Engineer: The target is a Sphingomonadales protein containing a peptidase S24/S26A/S26B/S26C domain: MGTLKLFRPTPKAVTPELTLHDVPFELASHEVPFFLCDTPAGFPSPAQDDMQEPIDLGAWLVEHPAASYIMRVDGQSMSGAGINDGDLIVVNRAKKPRAGAIVVALVHGDRTLKRLRFVDGRHWLVPEAEGFADILVDEHVEIWGVVVGVARKMA

The starting binder is a nanobody: QWQLVESGGGLVQAGGSLRLSCTASGFISDGYSSGWYRQTAGNEREWVAFIEDDGDTEYADSVKGRFTISRDNAKNTVYLQMNSLKPEDTAVYYCATDDFRGGYKESWGQGTPVTVSS

The two are predicted to dock like this:
């Protein structure tokens, strides 16, 4: 069974009534160039035609920071969905889980990462890897949050 | 805690129609999913239809094309329109809701009987 390690990236609340004497939050933008090539034969050009607006990948991936947590994946139960051991996942706790979503669930108090499915009138937590069991959603299951993003460093 | 009340059941001739209603009251979370199930004596409950809070629907094969599930969120009511009824549709019909908040929870109504005579 895969075990998730909780990271708590709690964004600081920004007070709307800051005065000149308050210490402000410094919120650093981390934008990088964003290129889009429209043809399969070409590489993006440094000319403006291929350059898109710069992107802050953290802001792009974590749309709702106040509702979101980052967790590290410890296990292989979702490797068939491209989520591998050691990946970081972005989990939104305010989003309603629906069939098809990848979720972090508590099953008898143990954290697990599964796909939520609806089959013949019943919800199931389904792995996307061999060697893991389907889990019927019953009173022993809590859906803790919906996975909305995955991040992996390659180097 | 949800309270669910089904209504609209009764006796109908084969080929006829009925509309079942399921009205929810009490604590109602934003965006709930609902389903209809049916049960005959001595058998397990059989799933009939399901509707998500965004309106997506699914149906059991035995009722596809004849039954339509819909919802009126302003009234906290889910409907099952049953057309082209057959004697094998005779059952007690139950509505259910689910909610994943704070642990999985199901709420069930008391059921409304439907009898389809041949």

Where do they meet?

Analyst: The structures and binding effects here are model predictions, not experimental findings. Numbering runs sequentially along each chain, with no antibody scheme. The target's basic Lys96 and Arg98 face the binder's CDR2 acids, Glu52, Asp53 and Asp54. Target Phe118, Asp120, Gly121 and His123 meet binder Tyr37, Trp47 and Phe50. In CDR3, Phe100 sits in a largely hydrophobic patch, and Tyr104 lies along the target from Val137 to Val141.

Engineer: Step one puts glutamate in place of Asp53, which touches target Lys96 and pairs with Arg98, and phenylalanine in place of Tyr104, which rests on target Val137 and Asp138 and bonds backbone to backbone with Val141. What is expected relative to the parent, our best design so far?

Analyst: Binding is likely much impaired, so neither mutation stays. No reliable pose emerges, and the two effects cannot be separated.

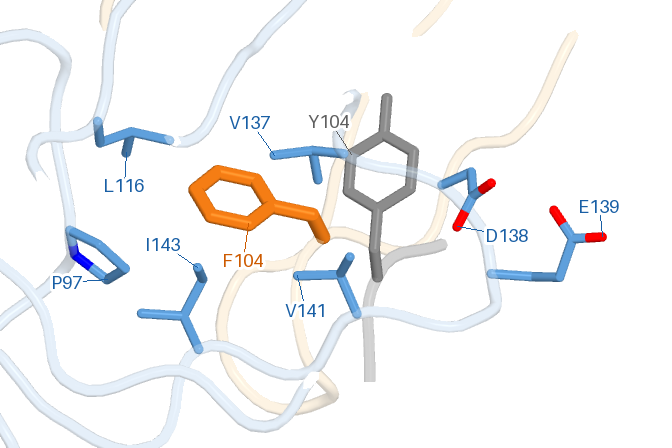
Phenylalanine in place of Tyr104, overlaid on the parent's pose near target Val137, Asp138 and Val141, with the old side chain gray, the new orange and the target's residues blue. The close-ups each come from a single predicted structure, whose polar contacts are dashed; the description keeps to bonds found in a majority of the models.

Engineer: Rate arginine in place of Gly102, which grazes target Glu142, together with glycine in place of Tyr104.

Analyst: Very harmful, most likely, with no settled placement. Losing the ring could cost packing, and arginine could strain CDR3. The parent stands.

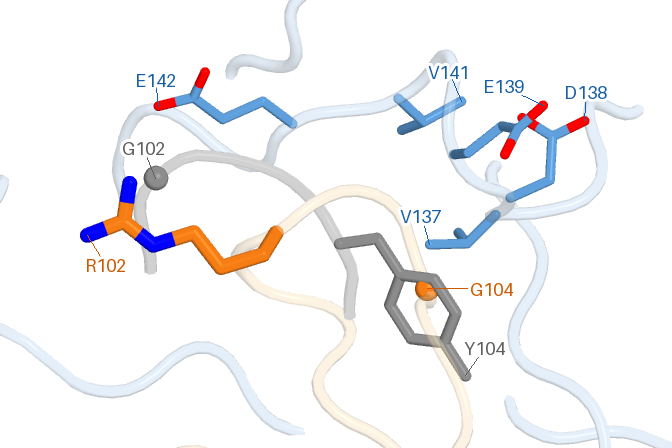
Arginine in place of Gly102 and glycine in place of Tyr104, near target Val137, Asp138 and Glu142.

Engineer: Next come glutamine in place of Gly31 in CDR1 and glutamate in place of Asp98 in CDR3. The originals just brush target Lys96 and His123, respectively. Stronger or weaker?

Analyst: Stronger, by prediction, and both carry forward. Gln31 makes a backbone hydrogen bond with target Lys96, Glu98 hydrogen-bonds to target His123, and binder Asp53 gains a salt bridge to Lys96. Glutamate's extra reach may help, but neither mutation can be credited alone.

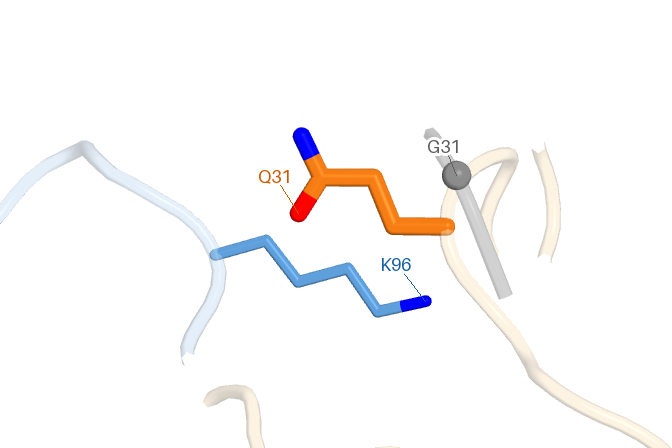
Glutamine in place of Gly31, beside target Lys96.

Engineer: What is expected from glutamine in place of Asp53 and tryptophan in place of Asp54? Both aspartates pair with target Arg98, and Asp53 with Lys96 too.

Analyst: Binding is likely far poorer, and the pair is dropped. The pose is uncertain. Removing two charges opposite a basic loop may be responsible, as may tryptophan's bulk.

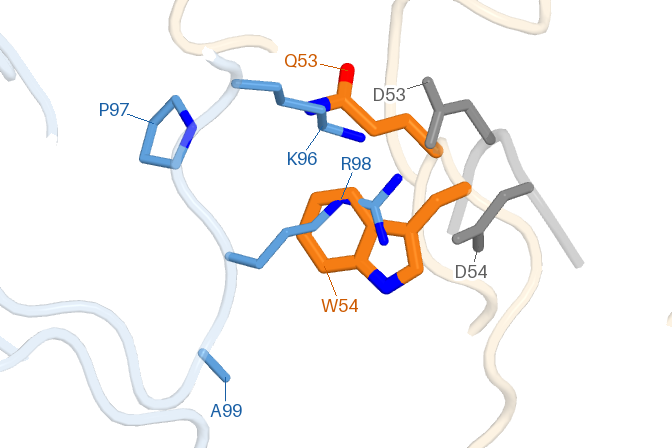
Glutamine in place of Asp53 and tryptophan in place of Asp54, overlaid on the parent's pose near target Lys96 and Arg98.

Engineer: Rate glycine in place of Tyr104 alone, where the ring lies against target Val137 and Asp138.

Analyst: Severely harmful, the model predicts, so tyrosine stays. No dependable pose is found. Glycine removes the packing surface and probably loosens the backbone that bonds to target Val141.

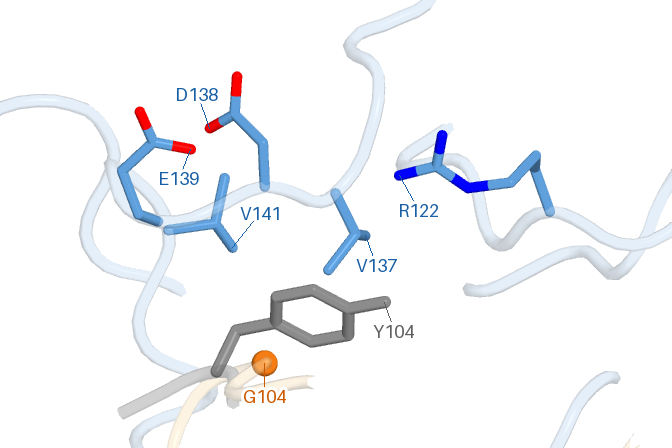
Glycine in place of Tyr104, overlaid on the parent's pose near target Val137, Asp138 and Val141.

Engineer: Gly103 in CDR3 lightly touches target Val141 and Glu142. Does proline in its place make a stronger binder or a weaker one?

Analyst: A stronger one in the prediction, and it becomes the parent. Proline adds only a faint contact with target Glu139, which hardly explains the gain. Its ring restricts the backbone and may hold the loop in a shape suited to binding.

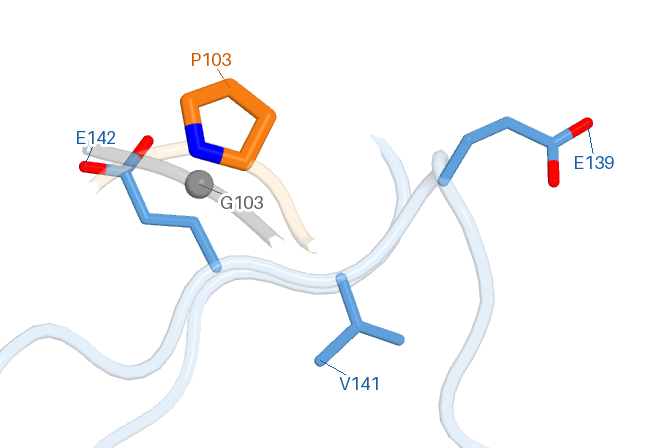
Proline in place of Gly103, near target Glu139, Val141 and Glu142.

Engineer: Give the expected outcome for methionine in place of Gly102, which now skims target Val141 and Glu142.

Analyst: Likely greatly impaired, so glycine remains. The binder has no clear placement. Perhaps a side chain lacks room here, or the loop needs backbone angles that favor glycine.

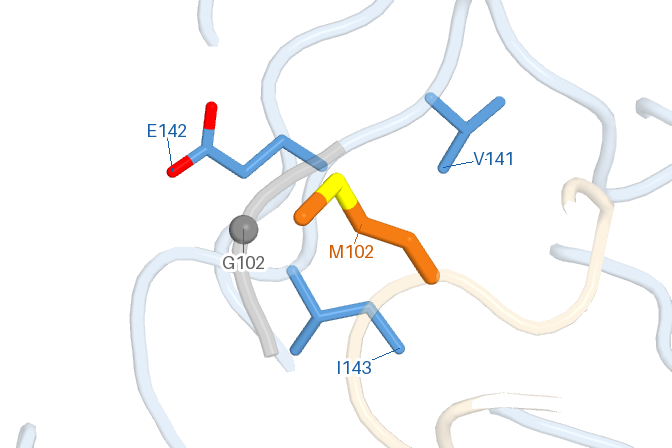
Methionine in place of Gly102, overlaid on the parent's pose near target Val141, Glu142 and Ile143.

Engineer: How do you rate tryptophan in place of Phe100, which in this parent sits against target Pro97, His123 and Ile143?

Analyst: Beneficial, most likely, and it carries forward. Trp100 keeps those contacts and also reaches target Leu116 and Val137, suggesting that the larger ring fills the hydrophobic patch more fully. Target His123 gains packing from binder Tyr104 and loses it from Phe50.

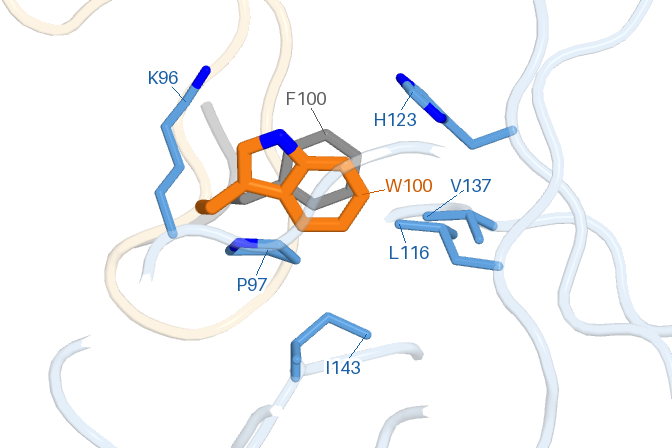
Tryptophan in place of Phe100, among target Pro97, Leu116, His123, Val137 and Ile143.

Engineer: Binder Tyr104 now covers target His123 as well as Val137 and Asp138. With glycine in its place on this parent, is binding stronger or weaker?

Analyst: Far weaker, as modelled, and the parent is kept. The pose shifts, the backbone bond to target Val141 disappears, and Gly104 only grazes the surface. Other contacts rearrange: binder Glu98, for instance, trades target His123 for Lys96. These new contacts apparently cannot make up for the ring.

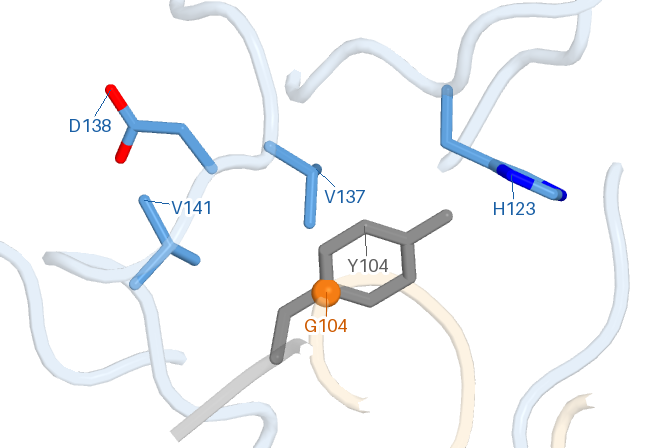
Glycine in place of Tyr104, near target His123, Val137, Asp138 and Val141.

Engineer: What is expected for arginine in place of Gly102 by itself? The glycine still brushes target Val141 and Glu142.

Analyst: Binding is likely badly impaired, with no trustworthy pose, so it is discarded. A nearby target acid might seem to invite arginine, but the failure of methionine too suggests that space or backbone shape matters more than charge.

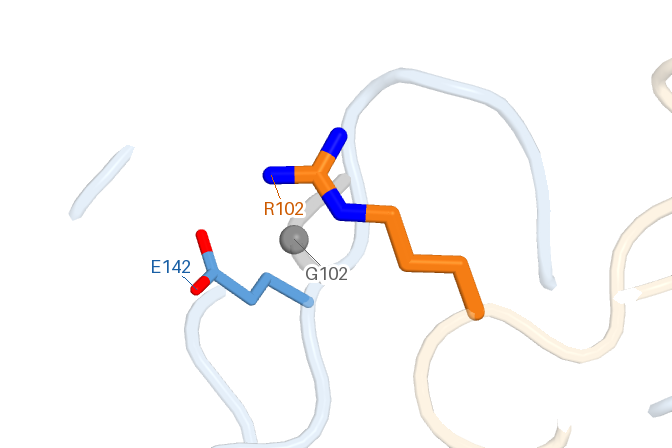
Arginine in place of Gly102, overlaid on the parent's pose beside target Glu142.

Engineer: Rate aspartate in place of Ser33, the CDR1 residue that hydrogen-bonds to target Lys96.

Analyst: Neutral, most likely, and serine stays. Asp33 forms a salt bridge with Lys96, but binder Glu52 loses its own, and some packing on target Arg98 and His123 goes. The lysine seems to swap partners for no net gain.

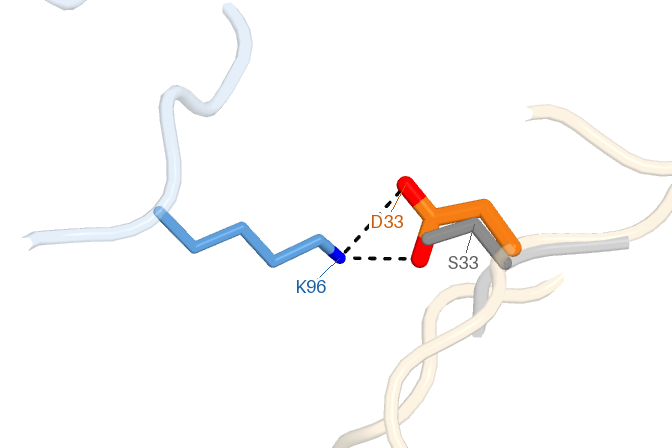
Aspartate in place of Ser33, beside target Lys96.

Engineer: Take glutamine in place of Pro103, which has only glancing contact with target Glu139, Val141 and Glu142. Stronger or weaker?

Analyst: Much weaker, by prediction, so proline is retained. The binder shifts, with Trp100 losing its packing on target Val137 and Tyr104 on target His123. That fits the idea that proline positions its aromatic neighbors.

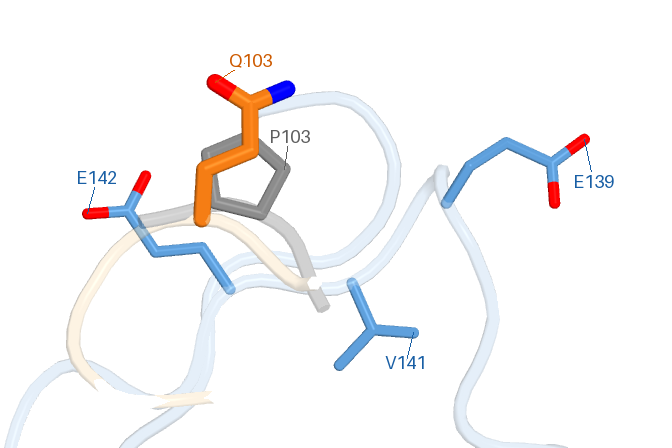
Glutamine in place of Pro103, near target Glu139, Val141 and Glu142.

Engineer: The next step combines leucine in place of Ser29, a CDR1 residue without lasting target contact, and arginine in place of Gly102, beside target Val141 and Glu142. What is expected?

Analyst: Likely heavily impaired, and neither is kept. The pose is unresolved. Arginine alone is enough for such a loss, so this says little about leucine.

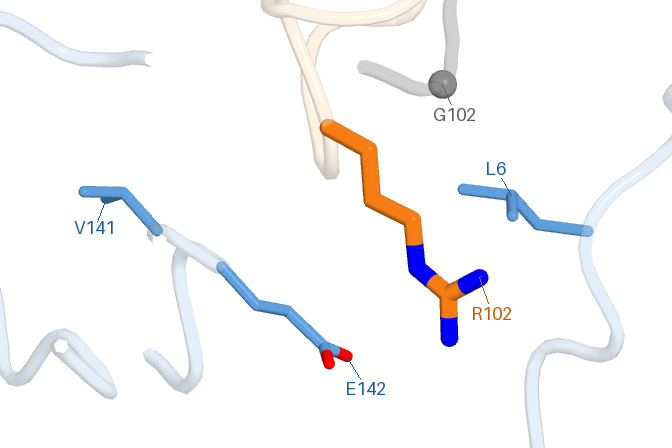
Arginine in place of Gly102, near target Leu6, Val141 and Glu142.

Engineer: Rate glutamine in place of Asp53 alone, where the acid bridges target Lys96 and Arg98.

Analyst: Most likely neutral, leaving the parent unchanged. Gln53 exchanges the salt bridges for a hydrogen bond to the backbone of target Pro97. Binder Ser33 and Glu52 also lose their bonds to Lys96, so the contacts do not readily explain the tolerance. The earlier double mutation probably suffers from Trp54, or from losing both acids together.

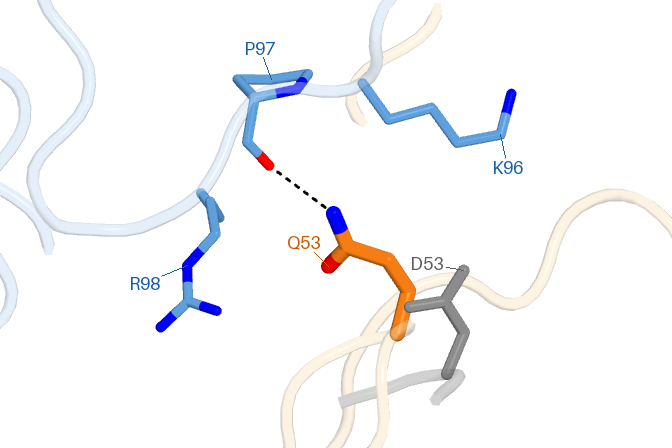
Glutamine in place of Asp53, near target Lys96, Pro97 and Arg98.

Engineer: Is the binder stronger or weaker with isoleucine in place of Pro103, at its light contact with target Glu139, Val141 and Glu142?

Analyst: Far weaker in the model, with no convincing pose, and proline stays. A hydrophobic replacement fails like the polar one, perhaps because both add bulk while giving up proline's constraint.

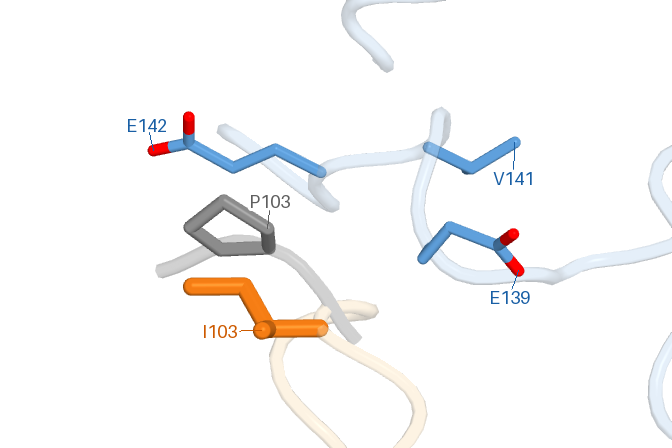
Isoleucine in place of Pro103, near target Glu139, Val141 and Glu142.

Engineer: What is expected from phenylalanine in place of Tyr104 alone? The tyrosine contacts target His123, Val137 and Asp138 and bonds to the Val141 backbone.

Analyst: Likely comparable to the parent, which is kept. Phe104 loses the His123 packing but preserves the rest, so the hydroxyl looks dispensable. That casts suspicion on Glu53 in step one, although the parent differs and that mutation is never isolated.

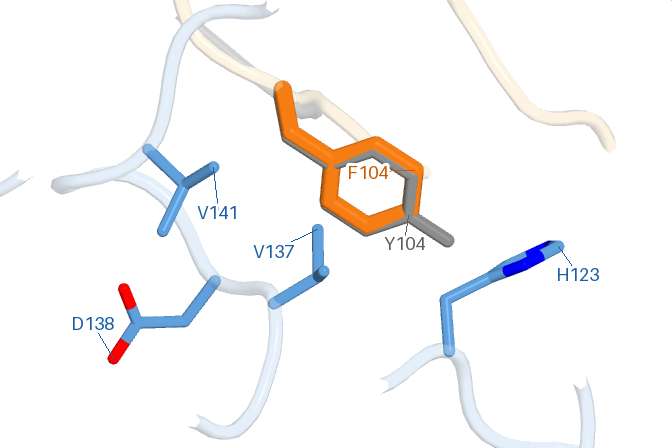
Phenylalanine in place of Tyr104, near target His123, Val137, Asp138 and Val141.

Engineer: Which design comes out best overall?

Analyst: The one with glutamine in place of Gly31, glutamate in place of Asp98, tryptophan in place of Phe100 and proline in place of Gly103. It is predicted to bind far better than the start, with a confidently modelled interface: QWQLVESGGGLVQAGGSLRLSCTASGFISDQYSSGWYRQTAGNEREWVAFIEDDGDTEYADSVKGRFTISRDNAKNTVYLQMNSLKPEDTAVYYCATEDWRGPYKESWGQGTPVTVSS

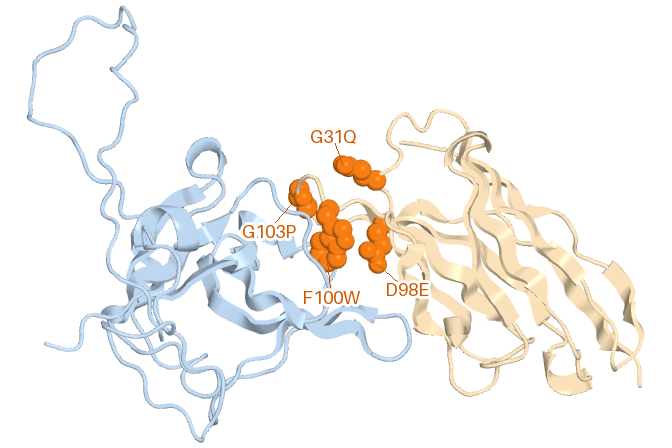
The whole final complex, with the target pale blue, the binder pale orange and the side chains that differ from the start as orange spheres.

Engineer: What does this target want from a binder?

Analyst: The predictions favor two aromatic anchors in CDR3. Position 100 does better with tryptophan, against target Pro97, Leu116, His123, Val137 and Ile143. Position 104 takes tyrosine or phenylalanine, lying on target Val137 and Asp138 with its backbone bonded to Val141. Between them, Gly102 and Pro103 are favored despite scant contact, probably for loop shape.

The target's Lys96 and Arg98 suit an acidic CDR2, with Glu52, Asp53 and Asp54, though position 53 tolerates glutamine and another acid at 33 adds nothing evident. Binder Gln31 and Glu98 are favored as a pair, bonding to target Lys96 and His123. Binder Tyr37, Trp47 and Phe50 cover the target around Phe118 and Gly121, but their alternatives are untested.

The predictions argue against stripping the ring from binder position 104, putting arginine or methionine at 102, putting glutamine or isoleucine at 103, and replacing the aspartates at 53 and 54 together with glutamine and tryptophan.